Q: The target is a Secretin/TonB short N-terminal domain-containing protein from Gammaproteobacteria.

Target sequence: MWKLVFSAVLSSSLLLNGCAPSQTSSIPDLGGNCDKIASYNIDFKRFDEVAQQLVHATGCMIETDLSKYGHIQPHRIRGTMSIRQALRIAIQGTPLKIIHEEKNKITIGQQ

Starting minibinder sequence: MIVKVKFRGKEIELDVSGARLYPYARDGKVSYYVVTEKGLIMDLDNFDEESKKLLIEILKKRQ

A: Every structure and binding effect described here is computed, not measured.

Q: What does changing the binder's Lys29 to Thr do?

A: It is predicted to boost binding, so Thr29 enters the running best. Neither side chain at this position in the binder's fourth strand keeps in touch with the target, so the contacts do not explain the gain.

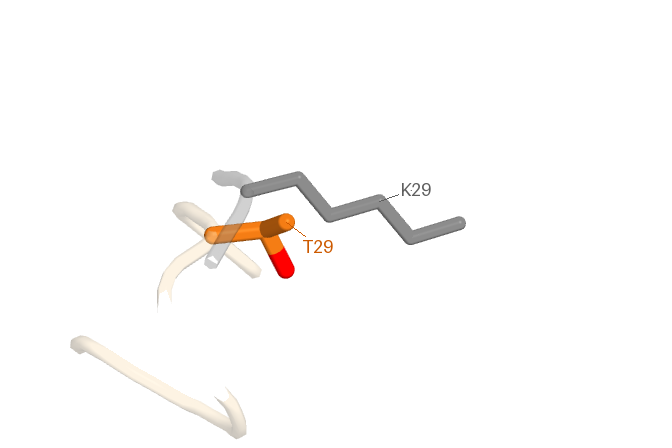
The binder's Lys29 to Thr edit, with the old side chain gray and the new one orange; target residues, blue in close-ups, are too distant to appear. Each close-up shows one of several predicted models, with close polar atoms joined by dashes; only those that persist from model to model count as bonds in the text.

Q: What about Tyr33 to Phe, in the same strand?

A: This is predicted to destabilize the complex greatly, and Tyr33 stays. Tyrosine rests against the target's Gln52, whereas the phenylalanine variant cannot be placed reliably on the target. Only a hydroxyl is removed, which suggests that a polar tip matters beside the glutamine.

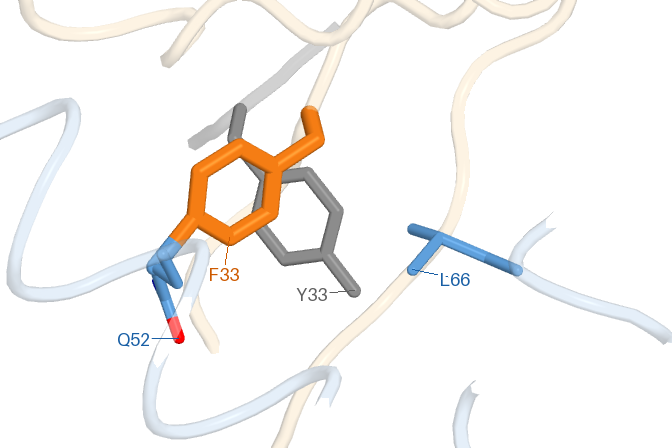
Tyr33 to Phe, with the target's Gln52 and Leu66.

Q: And Arg8 to Lys together with Tyr24 to Leu?

A: The pair is predicted to diminish binding sharply, so neither is kept. In a binder loop, Arg8 lies against the target's Thr58 and Gly59 and hydrogen-bonds to the Thr58 backbone. Lysine loses Thr58 while remaining near the like charge of target Lys36. In the third strand, Leu24 retains tyrosine's contact with target Gln52 and adds Glu49. The binder's Arg26 also loses target His56, and the blame cannot be divided between the edits.

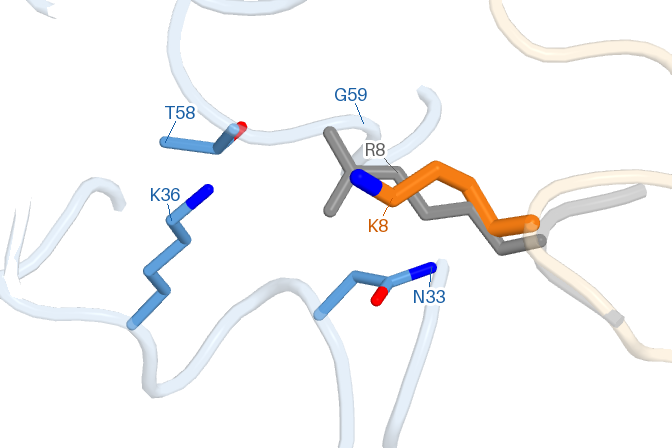
Arg8 to Lys, with the old binder overlaid on the new pose and the target's Asn33, Lys36, Thr58 and Gly59.

Q: How does Gly39 to Asn fare, in the binder's fifth strand?

A: It is predicted to destabilize the complex, so glycine remains. Asparagine preserves the backbone hydrogen bond with target Thr64 and adds packing against Thr64 and Asp65. However, the binder's Ile41 and Asp45 stop packing against target Ile62 and His56, respectively. Making room for a side chain may shift the strand.

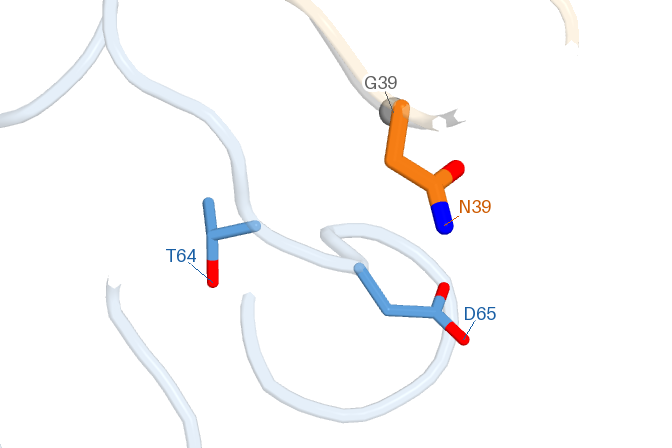
Gly39 to Asn, beside the target's Thr64 and Asp65.

Q: What happens with Leu40 to Pro plus Ile41 to Val, further along that strand?

A: Together they are predicted to diminish binding severely and are dropped. Leu40 lies against the target's Met61 and Lys105, while Ile41 meets its Val55, Ile62 and Leu66 and pairs with the Ile62 backbone. The variant has no dependable bound arrangement. Proline may distort the strand pairing and valine may underfill the hydrophobic patch, but this trial does not separate the effects.

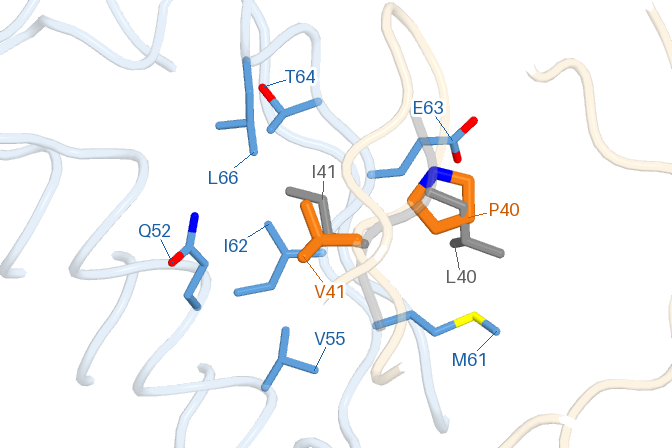
Leu40 to Pro and Ile41 to Val, with target residues including Val55, Met61, Ile62 and Leu66.

Q: What of Lys38 to Leu, in the binder loop before that strand?

A: The edit is predicted to destabilize the complex greatly, and Lys38 is retained. Lysine only grazes the target's Glu63, yet with leucine the binder's placement becomes uncertain. A lost charge attraction could contribute, though so faint a contact explains little.

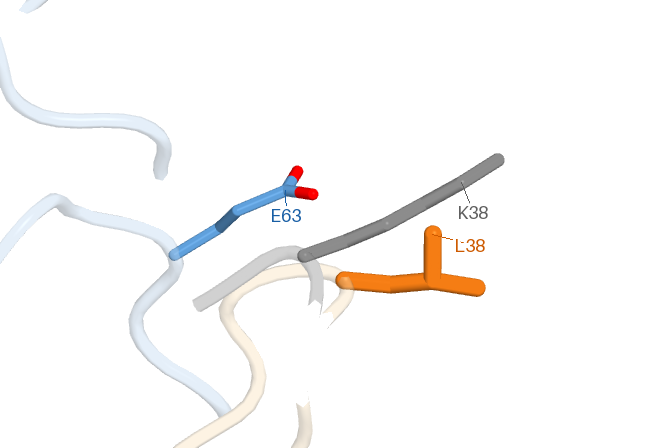
Lys38 to Leu near the target's Glu63, with the variant overlaid on the earlier design's pose.

Q: How about the binder's Phe7 to Leu with Ile12 to Met?

A: This combination is predicted to stabilize the complex, and both edits join the running best. Position 7, in the first strand, trades the target's Gly59 for Met61. In the second strand, Met12 reaches target Asn104, where isoleucine had no lasting contact. The binder's Leu14 also meets Met61, and its Arg8 gains a hydrogen bond to the backbone of target Ala57. Better hydrophobic cover for Met61 may help, but neither edit can be credited alone.

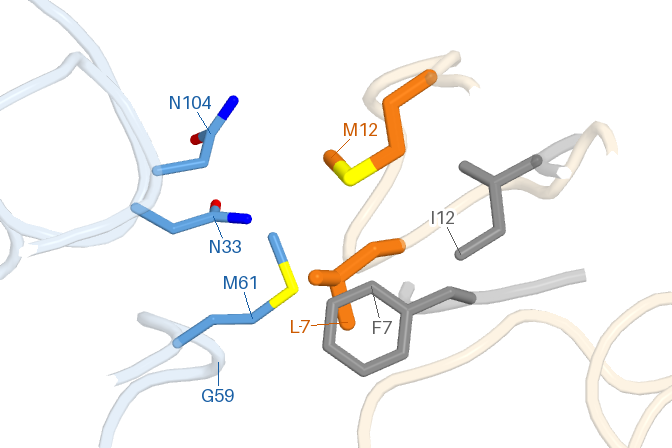
Phe7 to Leu and Ile12 to Met, with the target's Asn33, Gly59, Met61 and Asn104.

Q: And the binder's Leu40 to Asn alongside Arg62 to Lys?

A: These are predicted to diminish binding steeply, leaving the running best unchanged. Leu40 touches the target's Met61, Glu63 and Lys105, but asparagine keeps only Glu63, and the binder's Leu7 and Leu14 lose Met61 too. Position 62, in the binder's helix, has no persistent target contact either way. A polar residue at position 40 is therefore the likelier cause, though it is not tested alone.

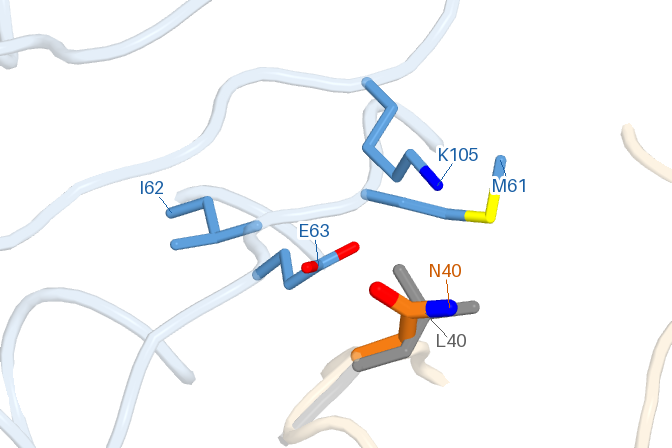
Leu40 to Asn, with the target's Met61, Ile62, Glu63 and Lys105.

Q: What does Leu40 to Trp do?

A: Tryptophan is predicted to destabilize the complex severely and is not kept. Leucine's fit against the target's Met61, Glu63 and Lys105 gives way to an uncertain binding geometry. Hydrophobicity alone seems insufficient, perhaps because the indole ring is too bulky.

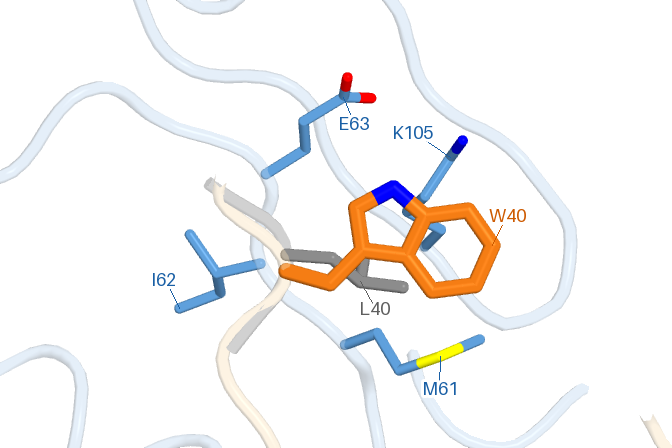
Leu40 to Trp, beside the target's Met61, Ile62, Glu63 and Lys105.

Q: What about Asp43 to Tyr, in the binder's fifth strand?

A: That is predicted to diminish binding, so Asp43 stays. Aspartate sits against the target's Val55 and His56 and hydrogen-bonds to the histidine. Tyrosine touches both, plus Gln52, but loses the bond, and the binder's Arg26 no longer packs against His56. A compact hydrogen-bond acceptor appears to suit this spot better than a ring.

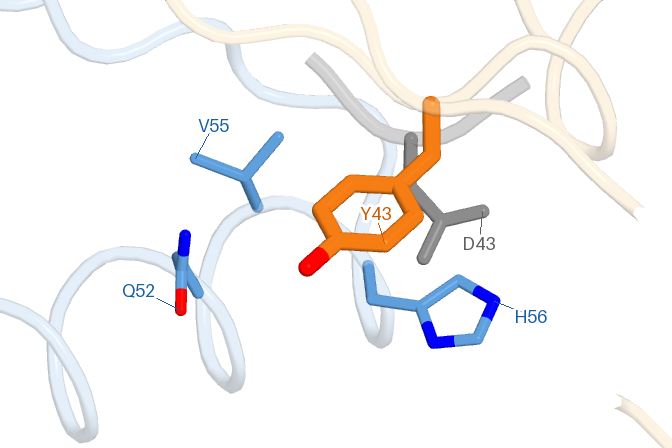
Asp43 to Tyr, with the target's Gln52, Val55 and His56.

Q: How does the binder's Tyr24 to Val compare?

A: It is predicted to leave binding about the same, and the running best keeps tyrosine. A hydrogen bond to target His56 is exchanged for packing against target Gln52, possibly an even trade. This tolerance hints that Arg8 to Lys contributes to the earlier paired loss, although that trial involves Leu24 and a different running best.

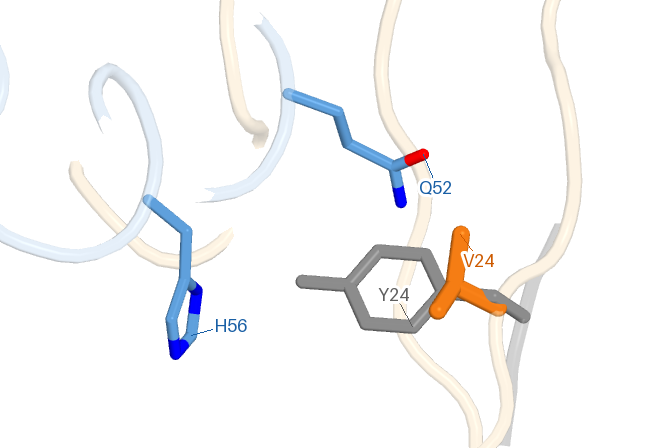
Tyr24 to Val, near the target's Gln52 and His56.

Q: And the binder's Leu40 to Phe?

A: This edit is predicted to diminish binding greatly, so leucine remains. Where Leu40 nestles against the target's Met61, Glu63 and Lys105, phenylalanine yields no trustworthy model of the complex. Taken with tryptophan, it suggests that this site accommodates a branched aliphatic chain better than a rigid aromatic one.

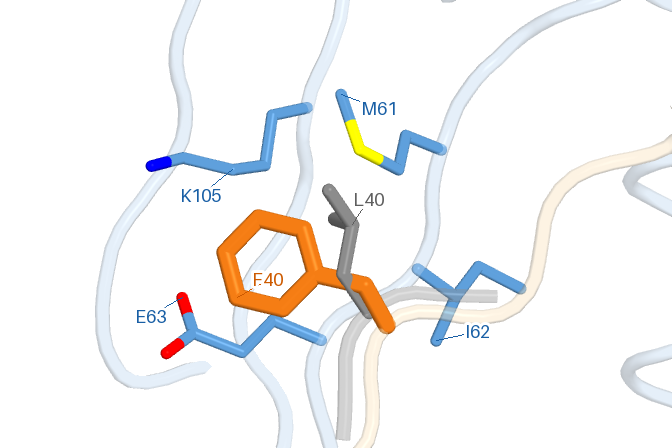
Leu40 to Phe, with the target's Met61, Ile62, Glu63 and Lys105.

Q: What follows from Asn46 to Glu, in a binder loop?

A: It is predicted to destabilize the complex strongly and is discarded. Asparagine hydrogen-bonds to the backbone of the target's Val55 and His56 and touches Gly59, while glutamate keeps only the Gly59 contact. An amide can donate hydrogen bonds to backbone carbonyls and a carboxylate cannot, which plausibly explains the loss. The binder's Arg8 also loses its bond to target Ala57.

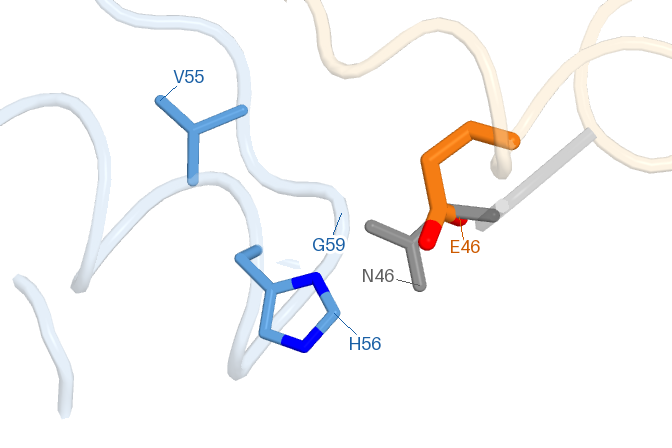
Asn46 to Glu, beside the target's Val55, His56 and Gly59.

Q: What happens with the binder's Leu7 to Tyr?

A: Tyrosine is predicted to boost binding and becomes part of the running best. It keeps leucine's contact with target Met61, adds packing against Gly59 and hydrogen-bonds to that glycine's backbone. The binder's Tyr24 and Asp43 gain hydrogen bonds to target Gln52, although its Met12 and Leu14 lose target Asn104 and Met61, respectively. A ring with a polar tip seems to suit a hydrophobic side chain beside accessible backbone.

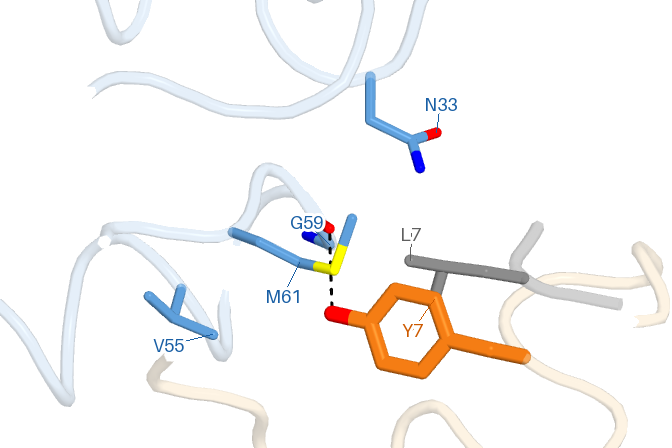
Leu7 to Tyr, with the target's Asn33, Val55, Gly59 and Met61.

Q: How about Arg26 to Leu, in the binder's third strand?

A: The change is predicted to diminish binding sharply, so Arg26 stays. Both side chains lie against the target's His56, but only arginine hydrogen-bonds to it. The binder's Tyr24 and Asp43 also lose their bonds to target Gln52, suggesting that arginine supports a wider polar network.

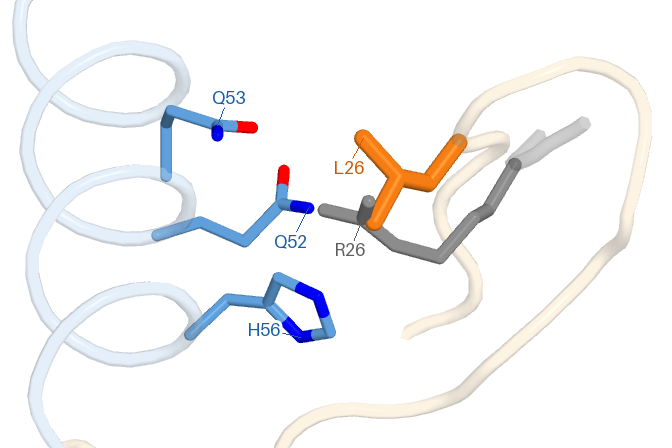
Arg26 to Leu, near the target's Gln52, Gln53 and His56.

Q: And the binder's Lys38 to Met combined with Leu40 to Arg?

A: They are predicted to destabilize the complex greatly, and neither is carried forward. Beforehand, Lys38 only brushes the target's Glu63 and Thr64, while Leu40 rests on its Met61 and Lys105. Afterwards, no bound position is convincing. Arginine may be repelled by Lys105, but both positions are sensitive to single edits, so either could be responsible.

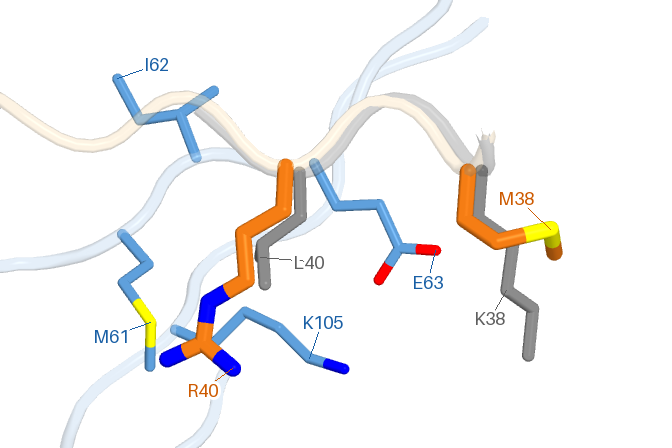
Lys38 to Met and Leu40 to Arg, overlaid on the earlier design's pose, with the target's Met61, Ile62, Glu63 and Lys105.

Q: Which design is best overall?

A: It carries Phe7 to Tyr, reached through leucine, along with Ile12 to Met and Lys29 to Thr. Its interface is modelled with confidence, and its predicted binding is far better than the starting design's.

Final sequence: MIVKVKYRGKEMELDVSGARLYPYARDGTVSYYVVTEKGLIMDLDNFDEESKKLLIEILKKRQ

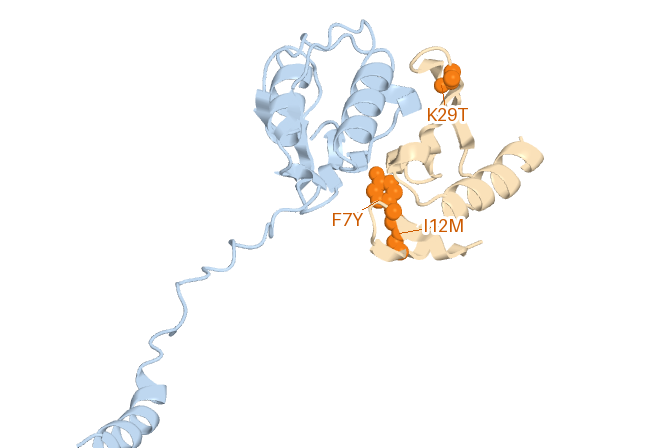
The whole final complex, with the target pale blue, the binder pale orange and side chains that differ from the start as orange spheres.

Q: What does this target want from a binder?

A: The predictions favor a binder strand that pairs through Gly39 and Ile41 with the backbone of the target's Thr64 and Ile62. Glycine is preferred to asparagine at 39, and leucine to aromatics at 40. Ile41 covers the target's Val55, Ile62 and Leu66, while the binder's Leu40, Met42 and Tyr7 gather around target Met61.

They also favor hydrogen bonds around that hydrophobic center. The binder's Tyr7, Arg8 and Asn46 offer donors to the target backbone at Gly59, Thr58 and Val55. Its Arg26, Tyr33 and Asp43 supply polar groups beside target Gln52 and His56, while position 24 tolerates valine.

The predictions argue against aromatic bulk at binder position 40 and, less certainly because those edits come in pairs, against proline, asparagine or arginine there. They also disfavor tyrosine at 43, glutamate at 46, and stripping the polar ends from Arg26, Tyr33 or Lys38.